# Designing a nanobody against a Croceibacter DUF6265 protein

The target is a DUF6265 domain-containing protein from Croceibacter.

Target sequence: MEGEWKVSDKEVYETWKPSDANILIGEAYTVKENGSKKIAERLAIRKVKKDIVYSAMVPNQNAGKAIDFVLNQIDENTYSFENPNHDFPKKIIYKKVSDSELFVVVQGKDVTEAFNYTLLKQTN

Starting nanobody, numbered sequentially along the chain: QVQLQESGGGLVQAGGSLRLSCTTSGFTDDFGSMSWFRQAPGEEREFVGAIYLAIGRTDYADSVKGRFTISRDNAKNTFYLQMNSLKTEDTAVYYCAKSEHWLVGFSESSVDYWGQGTQVTVSS

This is the structural model for those sequences.
């Protein structure tokens, strides 16, 4: 998942970088028309005991504390980060389509409360 | 270019109701969120509620849950904030806002476009 990823047809991005052993740090951001970057959220994927945990900061909830989603790997290309106690989302699913393409599903209580998008790896 | 125009503010008695409108132009996608914020004199701008554009889910600050409702009329490119059971502490300038990334939208730092604001005054 390392690298710079762009939502297909939008100036909306996720970047992921290694930090320490077992930690991947991410940023969600947008790029304005003048080329400047606006950071929307901070993200992390880290190993906590036996689990792999996706963390996203939601400032309006939990007094700015992160919301954690625990990895449930469906198959070798499908990574479902789940928190059934969260209202929305309950799952954030990354499916590896190729080395340069991820398909993302964000889901609430069921498929009727879900949307998806494609992330394309950027080459600089 | 994204433009947001609030209307419908005014003076209302405590216990009364008021509906704010946010007319939008310059975007048609269903990615991200539309939200309402408010700012009372001498206070920081605070989150009121949001609607996720892709799925129509709404979330609200605890202080307004059960009293305020966000809805959408795509035919008129308009979002509404229906405010019922108004209290004097609801007095503020109300802003509509657009966030381009779905992951945030509840924090003013994640907002990409703001409206000009409309005054709501609740008298006792």
């Amino acid at each position: 998942m390392e690298g710079e990823w762009k939502v297909s047809d939008k100036e909306v991005y996720e970047t992921w970088k290694p930090s320490d052993a077992n930690i991947l740090i991410g940023e969600a951001y947008t790029v304005k028309e003048n080329g400047s970057k606006k950071i929307a959220e901070r993200l992390a994927i880290r190993k906590v005991k036996k689990d792999i945990v996706y963390s996203a900061m939601v400032p309006n909830q939990n007094a700015g504390k992160a919301i954690d989603f625990v990895l449930n790997q469906i198959d070798e290309n499908t990574y479902s980060f789940e928190n059934p106690n969260h209202d929305f989302p309950k799952k954030i699913i990354y499916k590896k389509v190729s080395d340069s393409e991820l398909f993302v599903v964000v889901q609430g209580k069921d498929v009727t409360e879900a949307f998806n998008y494609t992330l394309l790896k950027q080459t600089n | 270019q994204v433009q947001l125009q609030e209307s419908g503010g005014g003076l209302v008695q405590a216990g009364g109701s008021l509906r704010l409108s946010c007319t939008t132009s310059g975007f048609t996608d269903d990615f991200g969120s539309m939200s309402w914020f408010r700012q009372a004199p001498g206070e920081e701008r605070e989150f009121v509620g949001a609607i996720y554009l892709a799925i129509g889910r709404t979330d609200y600050a605890d202080s307004v849950k059960g009293r305020f409702t966000i809805s959408r009329d795509n035919a008129k490119n308009t979002f509404y904030l229906q405010m019922n059971s108004l209290k004097t502490e609801d007095t503020a300038v109300y802003y509509c806002a657009k966030s381009e990334h779905w992951l945030v939208g509840f924090s003013e730092s994640s907002v990409d476009y703001w409206g000009q604001g409309t005054q709501v005054t609740v008298s006792s």

Nothing here has been measured: every structure and every effect on binding is a model's prediction.

## CDR2 and the target's Phe88 and Phe115

The first design, containing R57F+F106R, is predicted to bind more loosely than the starting nanobody, our initial reference. In the reference, the binder's Arg57 lies against target Asp87 and Phe88 and forms a salt bridge with Glu113, while Phe106 in CDR3 only grazes target Gln61. The variant has no reliable modelled placement. Phenylalanine cannot keep the salt bridge, a plausible cost, but the two changes are not tested apart.

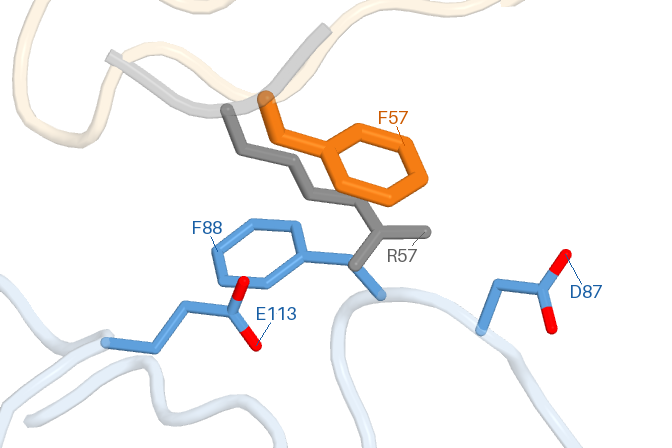
R57F, with the old side chain in gray, the new one in orange, and target Asp87, Phe88 and Glu113 in blue. The close-ups each come from a single predicted structure, whose polar contacts are dashed; only those that persist from model to model count as bonds in the text.

In silico, I55Q should lower affinity for the target. The binder's Ile55 rests on a largely nonpolar patch made of target Phe88, Glu113, Ala114 and Phe115. With glutamine, the model cannot place the nanobody with confidence. A polar amide is probably a poor substitute for a branched hydrocarbon against those rings.

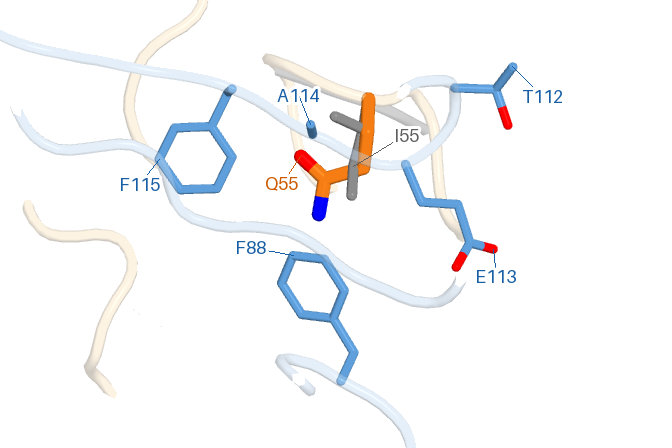
I55Q beside target Phe88, Glu113, Ala114 and Phe115.

Variant A54Y+S110L is modelled as a compromised binder. Ala54 in CDR2 sits against target Phe115, and Ser110 in CDR3 brushes target Lys38 and Ala40. Both changes add bulk, so crowding is possible at either site, but there is no trustworthy structure to show it. The starting nanobody remains the reference.

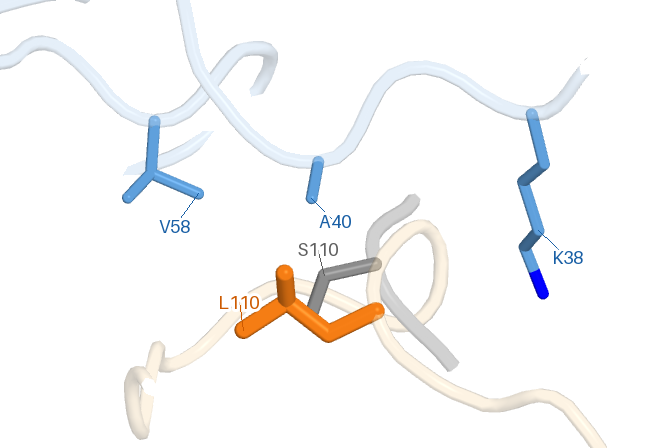
S110L near target Lys38, Ala40 and Val58.

## The serines of CDR3

For S107T+S110G, the predicted outcome is essentially no change in affinity. The binder's Ser107 skims target Pro59 and Asn60, and threonine just as lightly skims Val58 and Pro59. Glycine at binder position 110 keeps only a faint touch on target Lys38. Elsewhere, the binder's Arg57 stops packing against target Glu113. Neither serine appears to contribute much in this reference, which we keep.

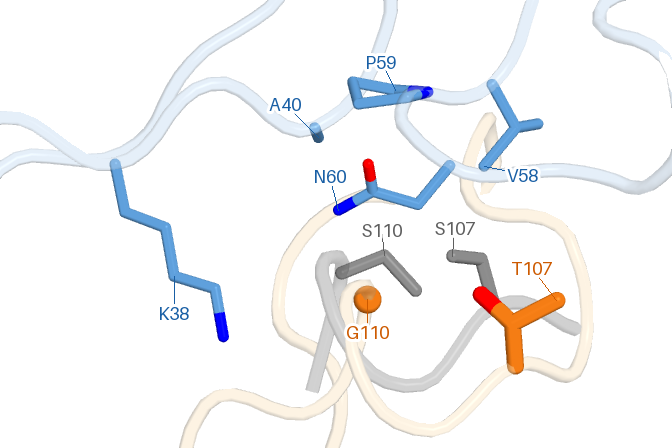
S107T+S110G with target Lys38, Ala40, Val58, Pro59 and Asn60.

The sequence containing S33A+S110N is expected to bind about as tightly as the reference. Position 33 in CDR1 makes no lasting contact with the target as either serine or alanine. The binder's Asn110 settles against target Ala40, which serine only brushes. A closer contact need not mean a better design, and neither change is kept.

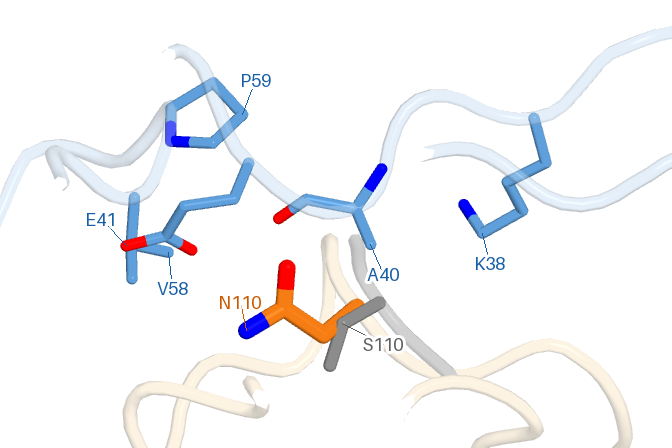
S110N among target Lys38, Ala40, Glu41, Val58 and Pro59.

In silico, S109D+S110G should leave affinity about where it is. The binder's Ser109 lightly touches target Lys38 and Ile39, while the new Asp109 and Gly110 each just reach Lys38. An aspartate near a lysine might suggest a salt bridge, but none appears. The reference stands.

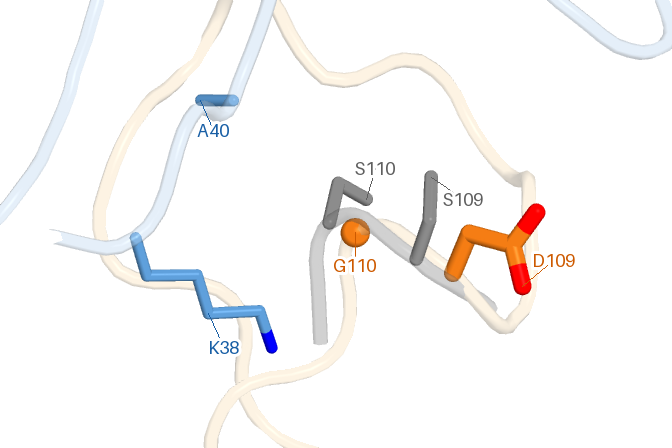
S109D+S110G next to target Lys38 and Ala40.

## CDR3 along the target strand from Lys38 to Glu41

Variant S99I+G105R behaves in the model as an improved binder and becomes the reference. The binder's Gly105 has no steady partner, whereas Arg105 lies across target Val58 and Ile67, hydrogen bonds to the backbone of Lys65 and makes a backbone hydrogen bond with Glu41. Arginine suits such a site because it offers both a long hydrocarbon stem and a polar tip.

Its neighbours adjust too. The binder's Val104 gains a backbone hydrogen bond with target Glu41 and contact with Ala56, and its Leu103 trades target Leu43 for Ala40. Packing is lost between binder Asp29 and target Lys10, and between binder Arg57 and target Asp87. Binder position 99 has no steady target contact before or after, so Arg105 is the likelier cause, although Ile99 could help shape the loop.

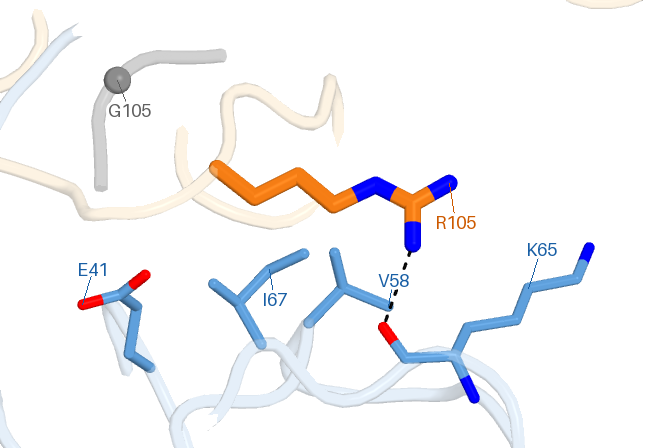
G105R with target Glu41, Val58, Lys65 and Ile67, the old binder laid onto the new pose.

For F31W+S110L, the prediction is a loss of affinity. Tryptophan at binder position 31 meets the same target residues as phenylalanine: Val7, Lys10, Val12 and Tyr117. In this reference, the binder's Ser110 hydrogen bonds to the backbone of target Ala40; leucine touches Ala40 and Val58 but gives up that bond. The binder's Arg105 gains a hydrogen bond to target Gln61, while its Glu100 loses packing against target Thr30, and its Val104 against target Glu41 and His86. These losses may explain the result, though either change could be responsible.

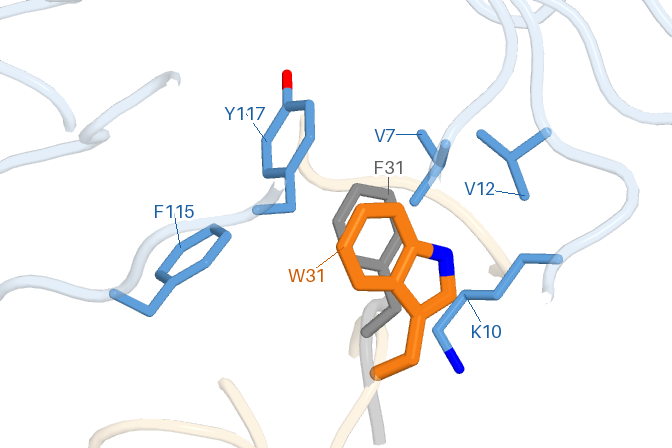
F31W against target Val7, Lys10, Val12, Phe115 and Tyr117.

The sequence containing V111E is predicted to bind far more loosely. The binder's Val111 makes a backbone hydrogen bond with target Lys38, which glutamate hardly reaches despite its opposite charge. The nanobody shifts: its His101 leaves target Val12 and Ala40, and its Leu103 also leaves Ala40. New CDR3 contacts with target Tyr54, Ala56 and Val58 apparently do not compensate. The damage seems to come from displacing the loop, and we keep valine.

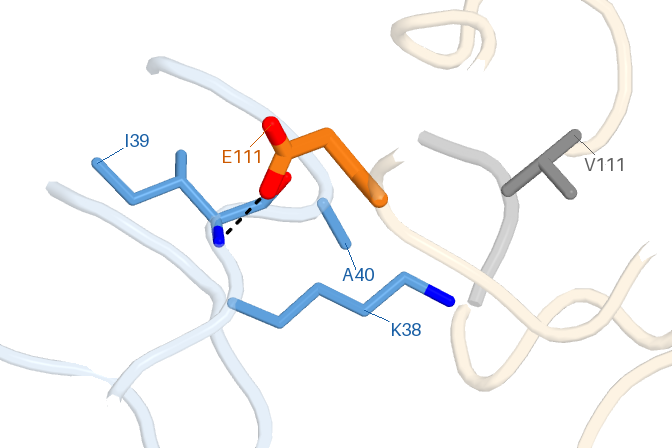
V111E with target Lys38, Ile39 and Ala40, the old binder laid onto the new pose.

In silico, V104T should raise affinity, and it joins the reference. The binder's Val104 makes backbone hydrogen bonds with target Glu41 and His86, and nestles among these residues, Ala56, Ile67, Phe69 and Pro89. Threonine keeps the backbone bonds and adds a side-chain hydrogen bond to Glu41. It gives up packing against target Ile67, His86 and Pro89, and the binder's Phe31 loses target Lys10. Threonine is shaped much like valine, so the likely benefit is a hydroxyl that partners the nearby carboxylate without needing more room.

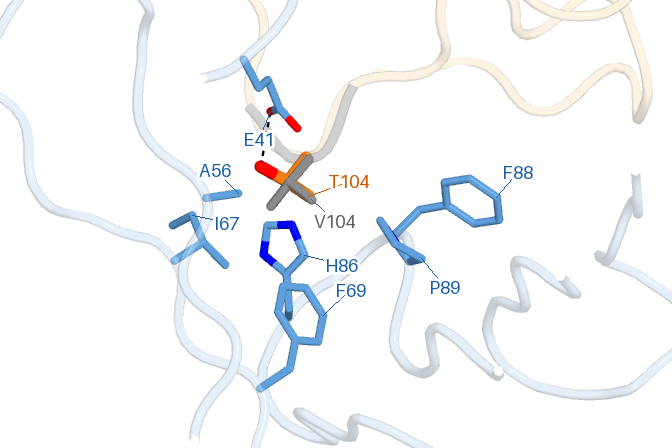
V104T among target Glu41, Ala56, Ile67, Phe69, His86 and Pro89.

## The target's aromatic surface and the flanks of CDR3

Variant F31I+Y52F is modelled as an improved binder, and both changes are carried forward. The binder's Ile31 stays against target Phe115 and Tyr117 and touches Val7 in place of Val12. Its Phe52 meets target Phe88 as tyrosine does, without the hydroxyl. In CDR3, Glu100 gains a salt bridge with target Lys10, and His101 gains packing and a hydrogen bond with target Glu14 while leaving Ala40. The binder's Val111 loses its backbone bond with target Lys38, so that bond alone probably does not explain V111E. A smaller residue 31 may let the new polar contacts form, but we cannot divide the credit between the changes.

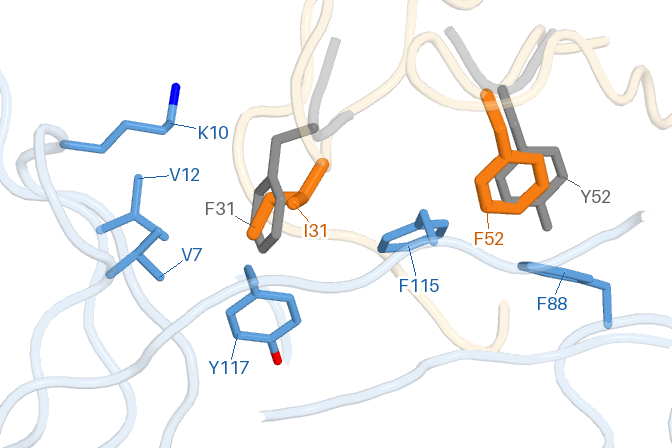
F31I+Y52F with target Val7, Lys10, Val12, Phe88, Phe115 and Tyr117.

For S109T+S110F, the predicted outcome is a large loss of affinity. Both binder serines are now engaged: Ser109 makes a backbone hydrogen bond with target Lys38 and rests on Pro59, and Ser110 bonds to the backbone of target Ala40. No dependable complex emerges for the variant. A branched residue and a large ring may not fit where the loop runs so close to the strand.

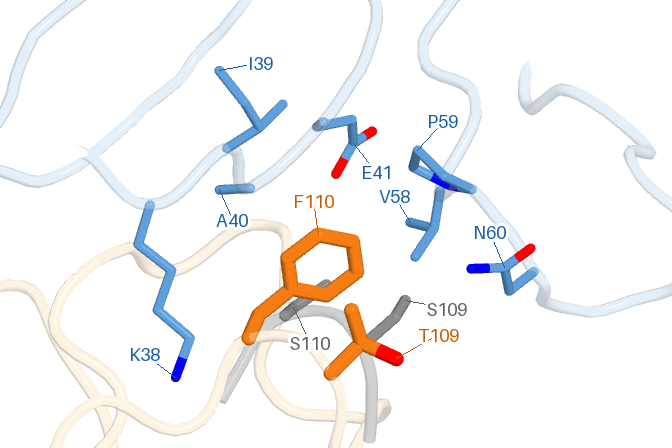
S109T+S110F near target Lys38, Ile39, Ala40, Val58 and Pro59.

The sequence containing F52V+A54M is expected to bind far more loosely. In the reference, the binder's Phe52 lies against target Phe88 and its Ala54 against target Phe115. The variant's placement is uncertain, so we can only infer that valine removes a useful ring contact, that methionine overfills a small space, or both. Neither change is kept.

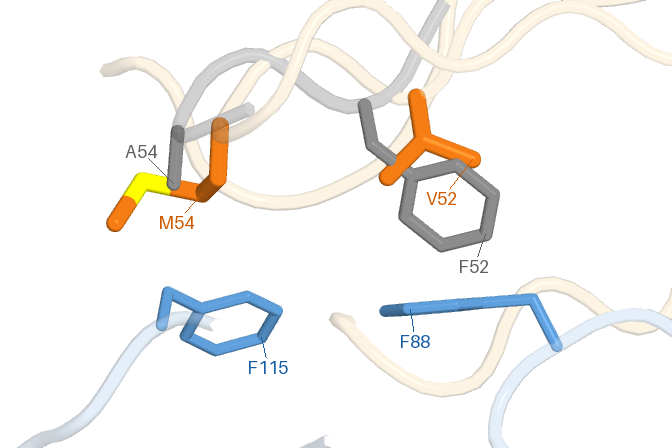
F52V+A54M beside target Phe88 and Phe115.

In silico, L103F+D112T should lower affinity sharply. The binder's Phe103 keeps leucine's contacts with target Ala40 and Glu41 and adds Ala28. Its Asp112, however, hydrogen bonds to target Thr30, lies against Thr30 and Lys38, and makes a backbone bond with Lys32, whereas threonine merely grazes Thr30. Among other rearrangements, the binder's His101 swaps its hydrogen bond from target Glu14 to Tyr117. Losing the aspartate's network is a plausible cause, but the larger ring may also disturb its neighbours.

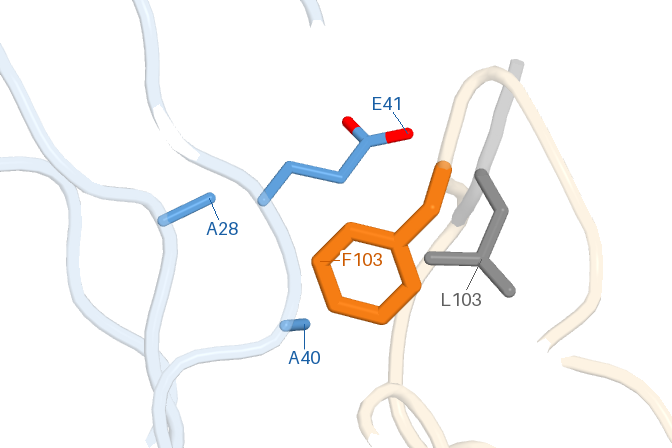
L103F with target Ala28, Ala40 and Glu41.

Variant S109Y+V111Y behaves in the model as a severely compromised binder. In the reference, the binder's Ser109 lies by target Lys38 and Pro59, while its Val111 only brushes Lys38. The model finds no convincing arrangement with the tyrosines. Their bulk may keep this stretch of CDR3 from following the target strand. The reference is unchanged.

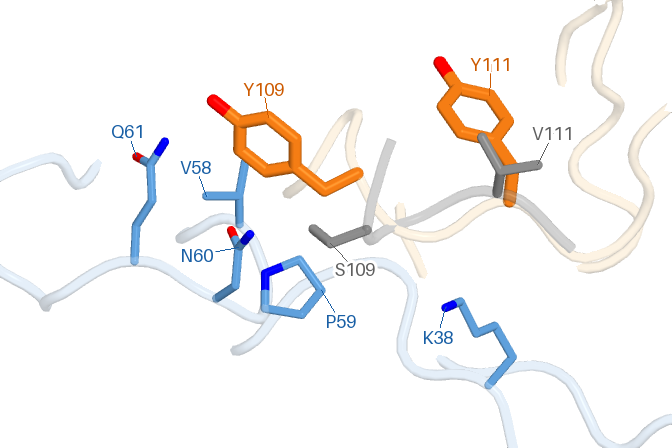
S109Y+V111Y laid onto the earlier design's pose, with target Lys38, Val58, Pro59, Asn60 and Gln61.

For I31F+H101Y, the prediction is a large loss of affinity. The binder's restored Phe31 keeps isoleucine's contacts and adds target Val12. Its Tyr101, like histidine, touches target Val12 and Ala28 and hydrogen bonds to Glu14, but packs against Ala40 in place of Glu14. Farther away, binder Glu100 loses its salt bridge with target Lys10, and binder Asp112 its packing against target Thr30. The binder's Arg105 gains packing against target Lys65 but loses its backbone bond with Glu41. Two larger side chains around target Val12 may be nudging CDR3 out of position.

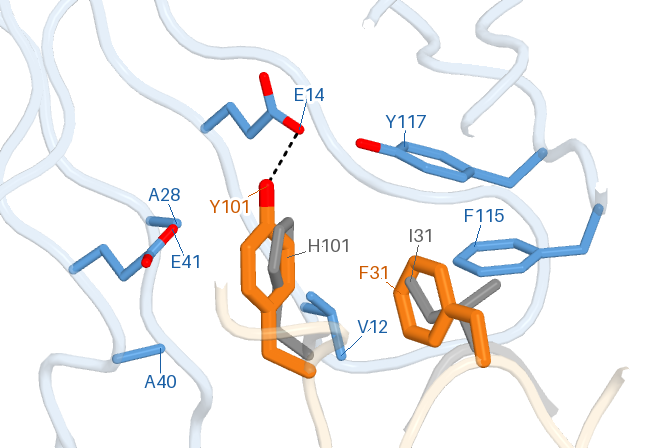
I31F+H101Y with target Val12, Glu14, Ala28, Ala40, Phe115 and Tyr117.

## The whole interface

The best design carries F31I+Y52F+S99I+V104T+G105R. It is predicted to bind far better than the starting nanobody, and its interface is modelled with confidence.

Final sequence: QVQLQESGGGLVQAGGSLRLSCTTSGFTDDIGSMSWFRQAPGEEREFVGAIFLAIGRTDYADSVKGRFTISRDNAKNTFYLQMNSLKTEDTAVYYCAKIEHWLTRFSESSVDYWGQGTQVTVSS

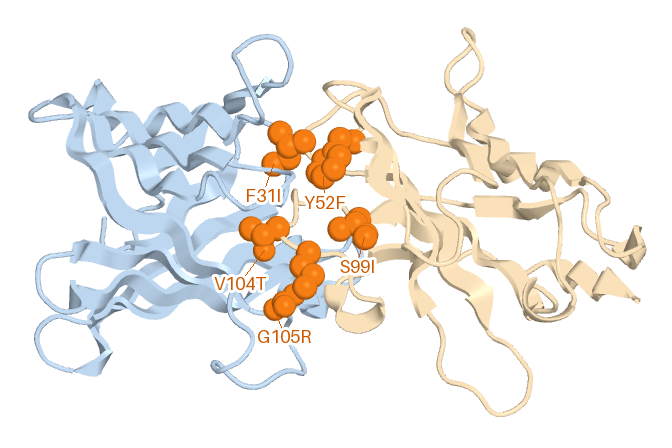
The final complex, with the target in pale blue, the binder in pale orange and the side chains that differ from the start as orange spheres.

The predictions favor nonpolar side chains against the target's Phe88, Phe115 and Tyr117. The binder supplies Ile31, a ring at 52, a small Ala54 and Ile55, along with Trp102, which is never varied. Around them, the favored design pairs binder Arg57 with target Glu113, binder Asp30 and Glu100 with target Lys10, binder His101 with target Glu14, and binder Asp112 with target Thr30.

Along the target strand from Lys38 to Glu41, the predictions favor a close, hydrogen-bonded CDR3, with a small hydroxyl-bearing threonine at 104, a long arginine at 105 (tested only with Ile99) and compact residues at 109 and 110. They argue against glutamine at binder position 55 and glutamate at 111. Less certainly, because these changes come in pairs, they also argue against removing the binder's Arg57 or Asp112, and against adding bulk at its positions 31, 54, 101, 103 and 109 to 111.